The target is a late embryogenesis abundant protein from Planctomycetota.

Target sequence, possibly one domain of the protein: MRFMTSILTLALGLAFVGCDDSIYDEQAEQVRDSAQQQAADIRDSADAVAENTRESAEQMADNLEQRYESAKPAVEDAAEEKADAIEAWGEEKADAVETAGENKADQVEVEGEETADALEEIDDESVE

Starting nanobody, numbered sequentially along the chain: EVQLVESGGGLVQAGGSLRLSCVASGITLENSDLAWYRQPPGNERDWVATIGNTFEIYADSVKGRFTVSRDNAKNTLYLQMNSLEPEDTATYYCWDNNAKIWGQGTLVTVSS

Predicted complex (target, then binder):
Amino acid sequence: MRFMTSILTLALGLAFVGCDDSIYDEQAEQVRDSAQQQAADIRDSADAVAENTRESAEQMADNLEQRYESAKPAVEDAAEEKADAIEAWGEEKADAVETAGENKADQVEVEGEETADALEEIDDESVE
Amino acid sequence: EVQLVESGGGLVQAGGSLRLSCVASGITLENSDLAWYRQPPGNERDWVATIGNTFEIYADSVKGRFTVSRDNAKNTLYLQMNSLEPEDTATYYCWDNNAKIWGQGTLVTVSS
Repeated sequence: MRFMTSILTLALGLAFVGCDDSIYDEQAEQVRDSAQQQAADIRDSADAVAENTRESAEQMADNLEQRYESAKPAVEDAAEEKADAIEAWGEEKADAVETAGENKADQVEVEGEETADALEEIDDESVE
Repeated sequence: EVQLVESGGGLVQAGGSLRLSCVASGITLENSDLAWYRQPPGNERDWVATIGNTFEIYADSVKGRFTVSRDNAKNTLYLQMNSLEPEDTATYYCWDNNAKIWGQGTLVTVSS
């Protein structure tokens, strides 16, 4: 199910003009530009959240190692192994954030292109 | 002083719902990219959801069950959690990506 509410509302409001009118082609261009900007913003936000996720894991790993750095060797080695696992987990979760952002950005771009194509078809049909 | 304060956590049965709030003071949330994270007992903080001005994105594990939202007039970020599972048990934190600050966390416990 797709959500095109704002663009469809605008298109419906203009559908009653009824001529070969570049208004719909101009709106299509604006929709594409807006979707591309929104997709860029999503990707930038996902990248920042992924970096924060990675940094949070690194900080937790560092704190764990510091807590046990003066412990007996076996305990220190176990803490180091756990810290390495925490950092690997942080990388995996950062990748998941980036993937979620890319998927949403791709969805926004596709929906914007489909809306723009529909607006351009209105102009083509209104000539007749 | 600049801070984020989470609330709304508690004990809930599996299948139940909770709404978490994160109220900001000393900064405005409007136009910030904001996120919810959660830290299960004995584990690391894991990303849950992010909200910007025109978008929301979710971790796969919560998609369809959780909804992030904000009320700029109340300077508050929300997380609506539905169909809760024991695996959702964690301390939930809000994060303001622009200000680079964490809240103090609110504990959610989901019992089976």

All structures and binding effects described here are predictions from computer-generated interfaces, and none was measured.

The first trial made the mutation I57F in the nanobody's CDR2, and the modelled interface deteriorated. I57 had rested against the target's A46 and K104. Phenylalanine kept both and also reached I42, A100 and G101, so touching more of the target did not make a better design. The contacts do not explain the loss, although a rigid ring may fit this helical surface less comfortably than isoleucine. The starting design remained the reference, the best design so far.

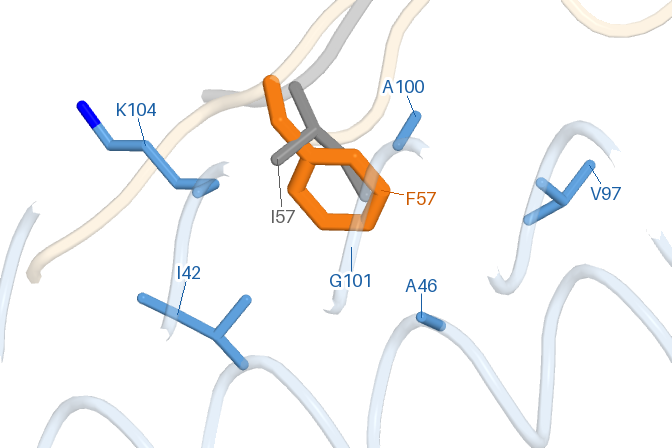
I57F, with the old side chain in gray, the new one in orange and target residues I42, A46, V97, A100, G101 and K104 in blue. Dashes in these pictures mark polar contacts in a single prediction; the text goes by what most predictions agree on, which may be fewer bonds.

With W95R, in CDR3, the modelled interface deteriorated sharply. The tryptophan had lain against the target's N52, whereas the arginine variant could not be placed reliably on the target. Arginine is long, flexible and charged, and it probably could not stand in for the broad, rigid face of the indole ring.

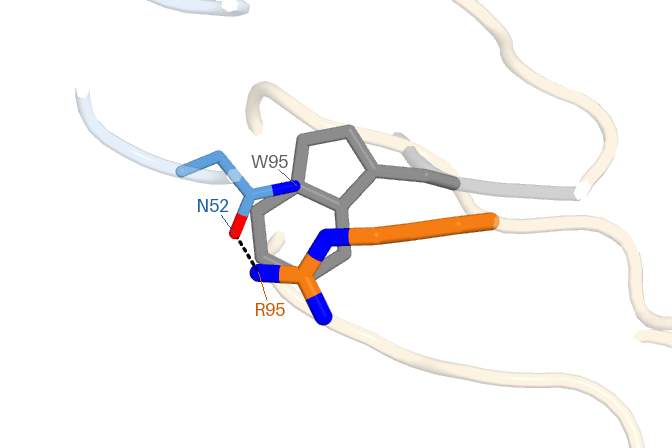
W95R beside the target's N52.

I57V caused a large deterioration in the modelled interface. Valine keeps isoleucine's branching near the backbone but is one carbon shorter. The contacts with target A46 and K104 gave way to an uncertain binding arrangement, suggesting that the position needed isoleucine's full reach.

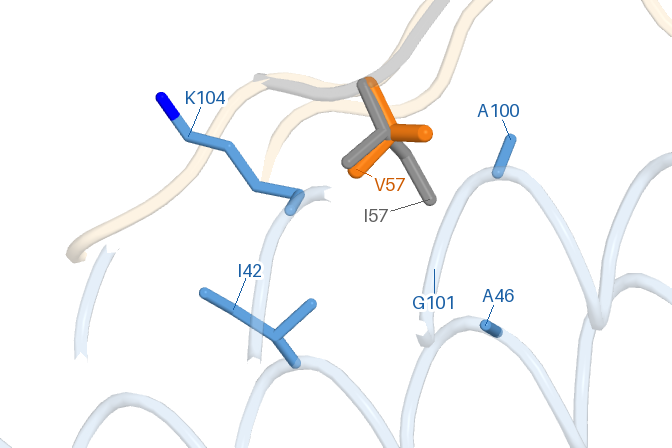
I57V laid onto the reference pose, with target residues I42, A46, A100, G101 and K104.

The next trial, I57L, also left the modelled interface much worse. Leucine has the same volume as isoleucine but branches one carbon farther out, and no dependable pose emerged for it. Taken with the valine and phenylalanine results, this implied that the site by target A46 and K104 was sensitive to shape as well as size. Being hydrophobic was not enough.

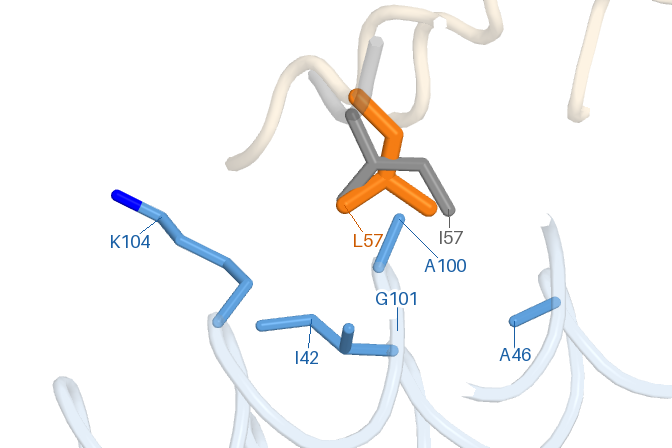
I57L among target residues I42, A46, A100, G101 and K104.

When W95F was tried, the modelled interface deteriorated severely. Phenylalanine offers an aromatic face to the target's N52, but it is smaller than tryptophan and has no ring NH. The complex was no longer predicted with confidence, so aromatic character alone appeared insufficient at this position.

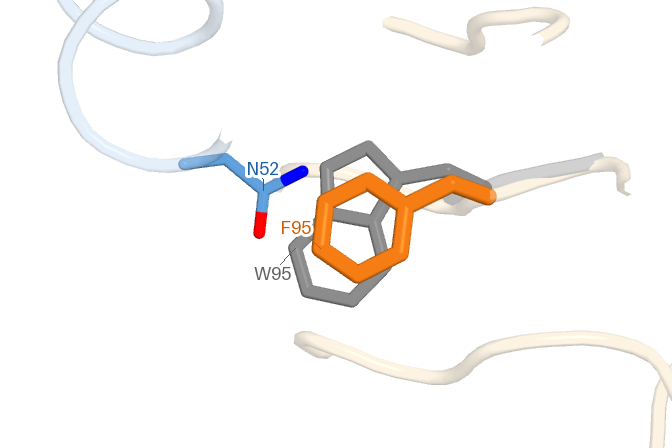
W95F next to the target's N52.

W95S likewise brought a steep deterioration of the modelled interface. Serine removes nearly all of the side chain that had covered target N52, and the nanobody's placement became uncertain. A small hydroxyl group can in principle bond to asparagine, but here it seemed no substitute for the lost surface.

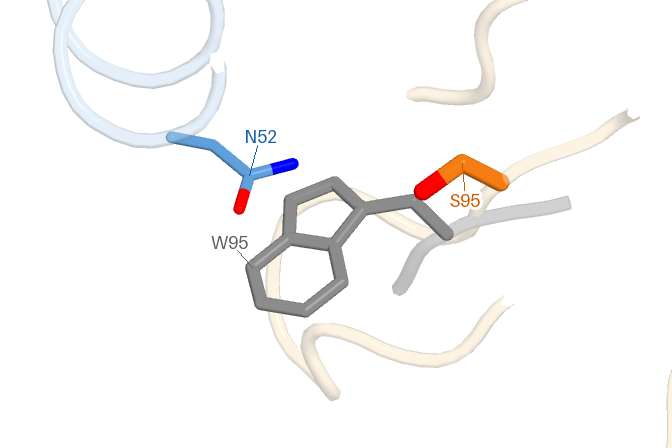
W95S and the target's N52.

The modelled interface deteriorated with N97P, another CDR3 mutation. The nanobody's N97 had only grazed the target's A48, yet the proline variant had no well-defined pose. So light a contact hardly accounts for that. Proline restricts the backbone and removes its NH, so a disturbed loop close to W95 is a plausible cause.

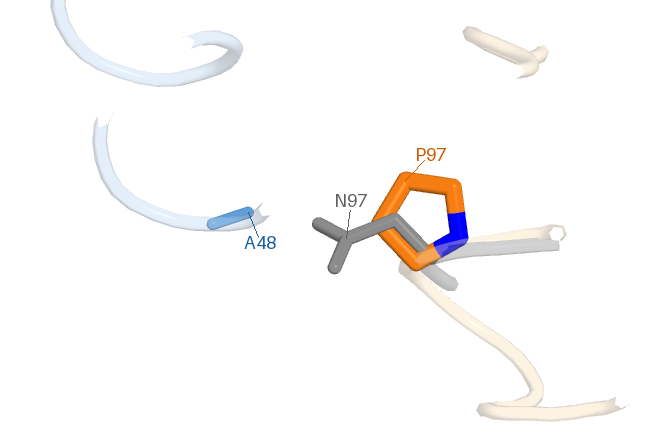
N97P near the target's A48.

F55L, in CDR2, made the modelled interface deteriorate heavily. F55 had lain across the target's D41, I42 and S45, which span about one turn of a helix. With leucine, no convincing complex was predicted. Leucine is still hydrophobic but is smaller and not flat, and this patch probably needed a broad ring to cover it.

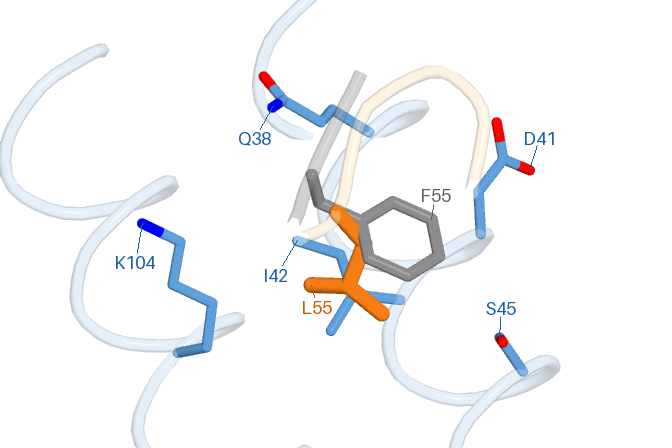
F55L laid onto the reference pose, with target residues Q38, D41, I42, S45 and K104.

Y58F left the modelled interface essentially unchanged. Both tyrosine and phenylalanine at this CDR2 position merely brushed the target's A100. The hydroxyl group therefore seemed to contribute little, as might be expected at the edge of the site. The mutation was not carried forward.

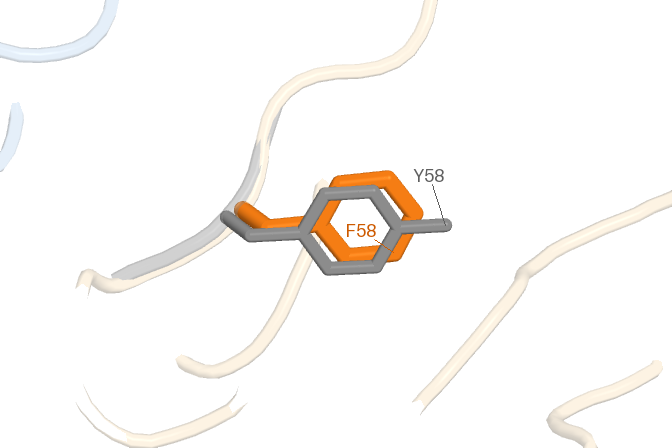
Y58F, with no target residue close enough to be drawn.

A large deterioration of the modelled interface followed W95Y. Tyrosine combines a ring with a hydrogen-bond donor, as tryptophan does, but the contact with target N52 again gave way to an unreliable pose. Since phenylalanine had fared similarly, the size and outline of the double ring probably mattered. The ring may also have supported the nanobody's own CDR3, which target contacts would not reveal.

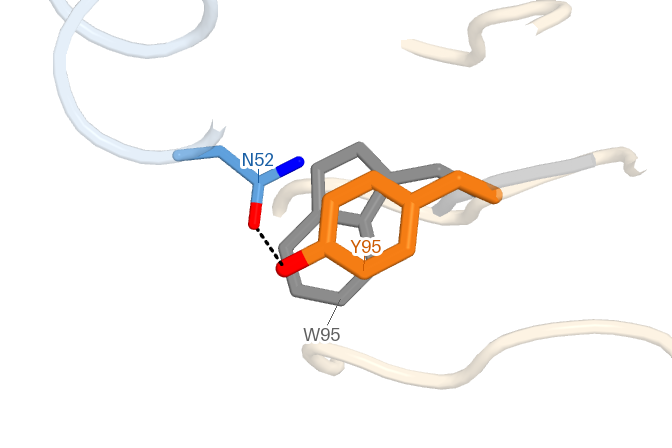
W95Y alongside the target's N52.

After T54I, in CDR2, the modelled interface was far worse. T54 had rested against the target's Q38 and hydrogen-bonded to it through the nanobody's backbone. Isoleucine retains that backbone and threonine's branching, yet the variant could not be positioned with confidence. A larger, wholly nonpolar side chain may be poorly suited to the polar surroundings of target Q38 and D41.

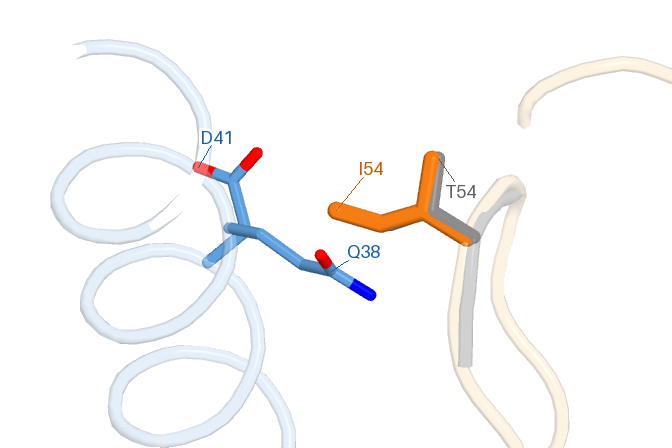
T54I laid onto the reference pose, with target residues Q38 and D41.

The mutation T50E caused the modelled interface to deteriorate. T50, in CDR2, had sat against the target's V49, and the glutamate variant found no settled arrangement. Glutamate is longer than threonine, and its charge is costly to shield from water. Placing it beside a hydrophobic valine, on a target already rich in acidic residues, was the likely problem.

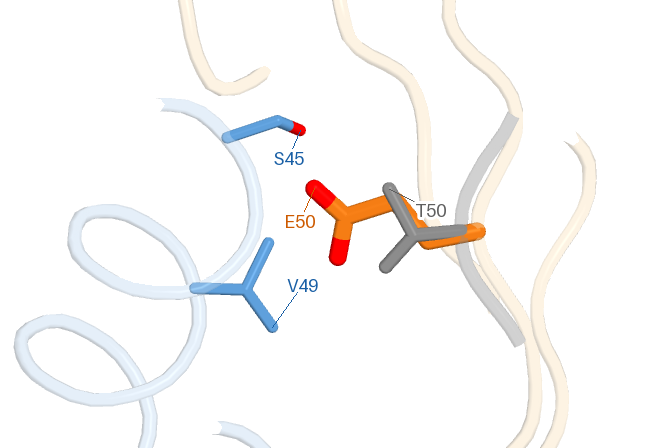
T50E laid onto the reference pose, with target residues S45 and V49.

With W95Q, the modelled interface deteriorated greatly. Glutamine could in principle pair its amide with that of target N52, but no trustworthy pose resulted. Charged, small polar, amide and single-ring replacements had now all fared badly. W95 thus appeared far more important than its modest contact with the target suggested.

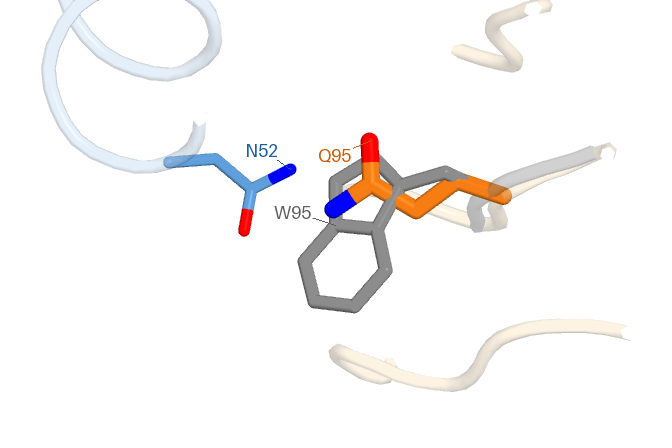
W95Q laid onto the reference pose, with the target's N52.

E30S, in CDR1, made no appreciable difference to the modelled interface. Neither glutamate nor serine kept up a contact with the target. Removing a negative charge might be expected to help against an acidic protein, but this one was probably too far from the site to matter. The starting design was still the reference.

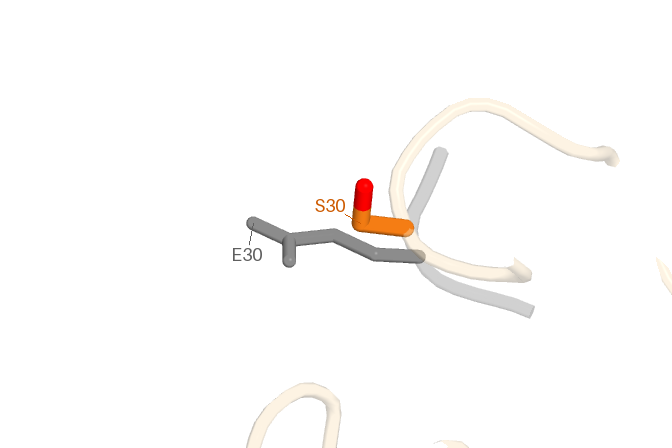
E30S, with no target residue near enough to be shown.

The trial of F55W improved the modelled interface. Tryptophan kept phenylalanine's contacts with target I42 and S45, though it no longer lay against D41. Elsewhere on the nanobody, D33 settled against S45 and N97 against A48, while T54 stopped resting on Q38 but gained a hydrogen bond to it. Set beside the leucine result, this suggested that a broad aromatic face suited this stretch of helix, although the neighbouring adjustments may have contributed. F55W was carried forward as the new reference.

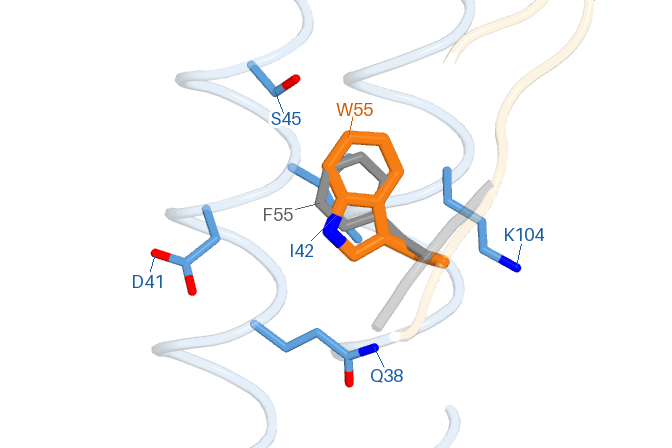
F55W with target residues Q38, D41, I42, S45 and K104.

On that background, E30K left the modelled interface about where it was. Lysine, like glutamate, had no lasting contact with the target. The nanobody's N97 lost its contact with A48 at no evident cost. Neither removing nor reversing the charge at position 30 had mattered, consistent with a side chain facing solvent, and the reference kept E30.

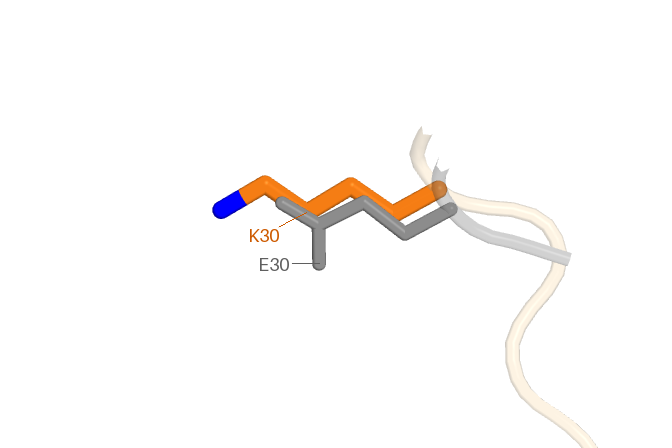
E30K, with no target residue within drawing distance.

D33L, in CDR1, improved the modelled interface greatly. D33 had touched the target's S45 and formed a hydrogen bond with it. Leucine gave up that bond, stayed against S45 and extended to V49. Meanwhile the nanobody's W55 gained a hydrogen bond to D41, W47 lost contact with V49, and N97 came away from A48.

The likely explanation is that aspartate's hydrogen bond did not repay the cost of partly burying a charge, whereas leucine could cover the valine with nonpolar surface. That reading agrees with T50E, which had introduced a carboxylate beside the same V49. The design carrying F55W+D33L became the reference.

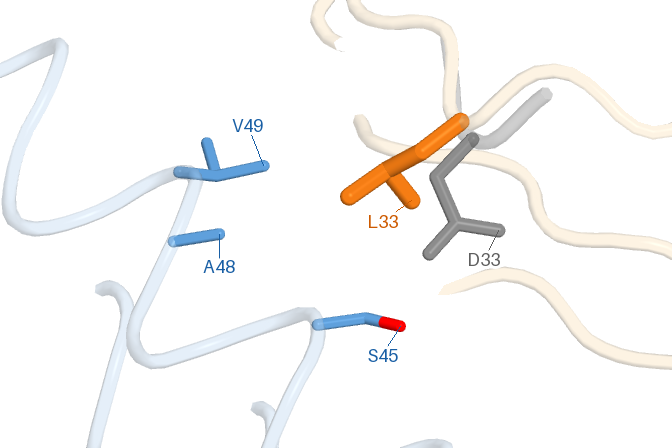
D33L with target residues S45, A48 and V49.

With T54N, the modelled interface held roughly level. T54 had hydrogen-bonded to the target's Q38, whereas asparagine only skimmed it, and the bond between the nanobody's W55 and target D41 also disappeared. Neither bond therefore seemed essential in this design. The contrast with T54I suggested a preference for a small polar residue, although the two mutations were tried on different backgrounds. T54 was retained.

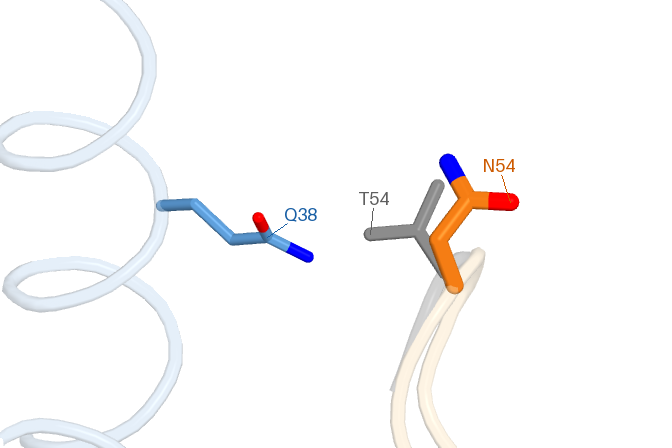
T54N beside the target's Q38.

The best design overall was the starting nanobody with D33L+F55W. Its modelled interface was greatly improved over the start, and the complex was predicted with confidence.

Final sequence: EVQLVESGGGLVQAGGSLRLSCVASGITLENSLLAWYRQPPGNERDWVATIGNTWEIYADSVKGRFTVSRDNAKNTLYLQMNSLEPEDTATYYCWDNNAKIWGQGTLVTVSS

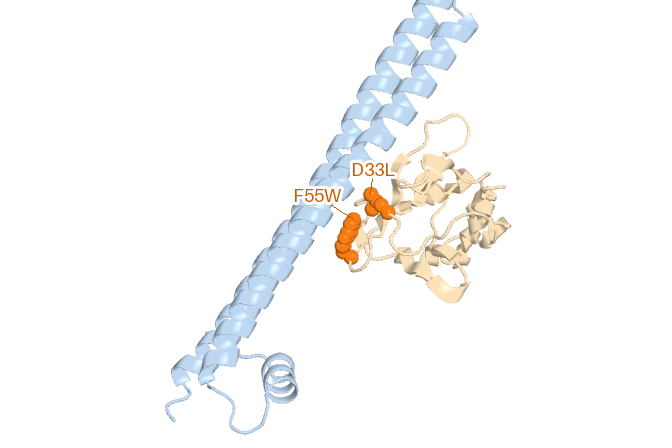
The whole final complex, with the target in pale blue, the nanobody in pale orange and the side chains changed by D33L+F55W as orange spheres.

On this helical target, the predictions favor well-fitted hydrophobic and aromatic side chains along the face running from I42 through S45 and V49 to N52. In the nanobody, that means leucine at 33 against S45 and V49, tryptophan at 55 over I42 and S45, and tryptophan at 95 against N52. They favor isoleucine at 57, which in the final design lay against target A100, G101 and K104. Position 50 appears best kept compact and uncharged beside V49, and position 54 small and polar beside Q38.

The nanobody's framework supplied the rest of the predicted interface. Y37 hydrogen-bonded to target N52, T53 and the backbone of V49, and W47 covered V97 and A100. E44 rested against M60, I86 and W89, while D46 touched W89 and formed a salt bridge with K93. These positions were never mutated, so they are reasonable to keep, but their preferences are untested.

The predictions disfavor acidic side chains near the target's V49, replacing the nanobody's W95, and seemingly conservative swaps at 57. They also argue against leucine at 55, isoleucine at 54 and proline at 97. The charge at 30 and the hydroxyl at 58 offered little to gain. Overall, they favor the right shape and chemistry on the central helical face over simply adding contacts or preserving every hydrogen bond.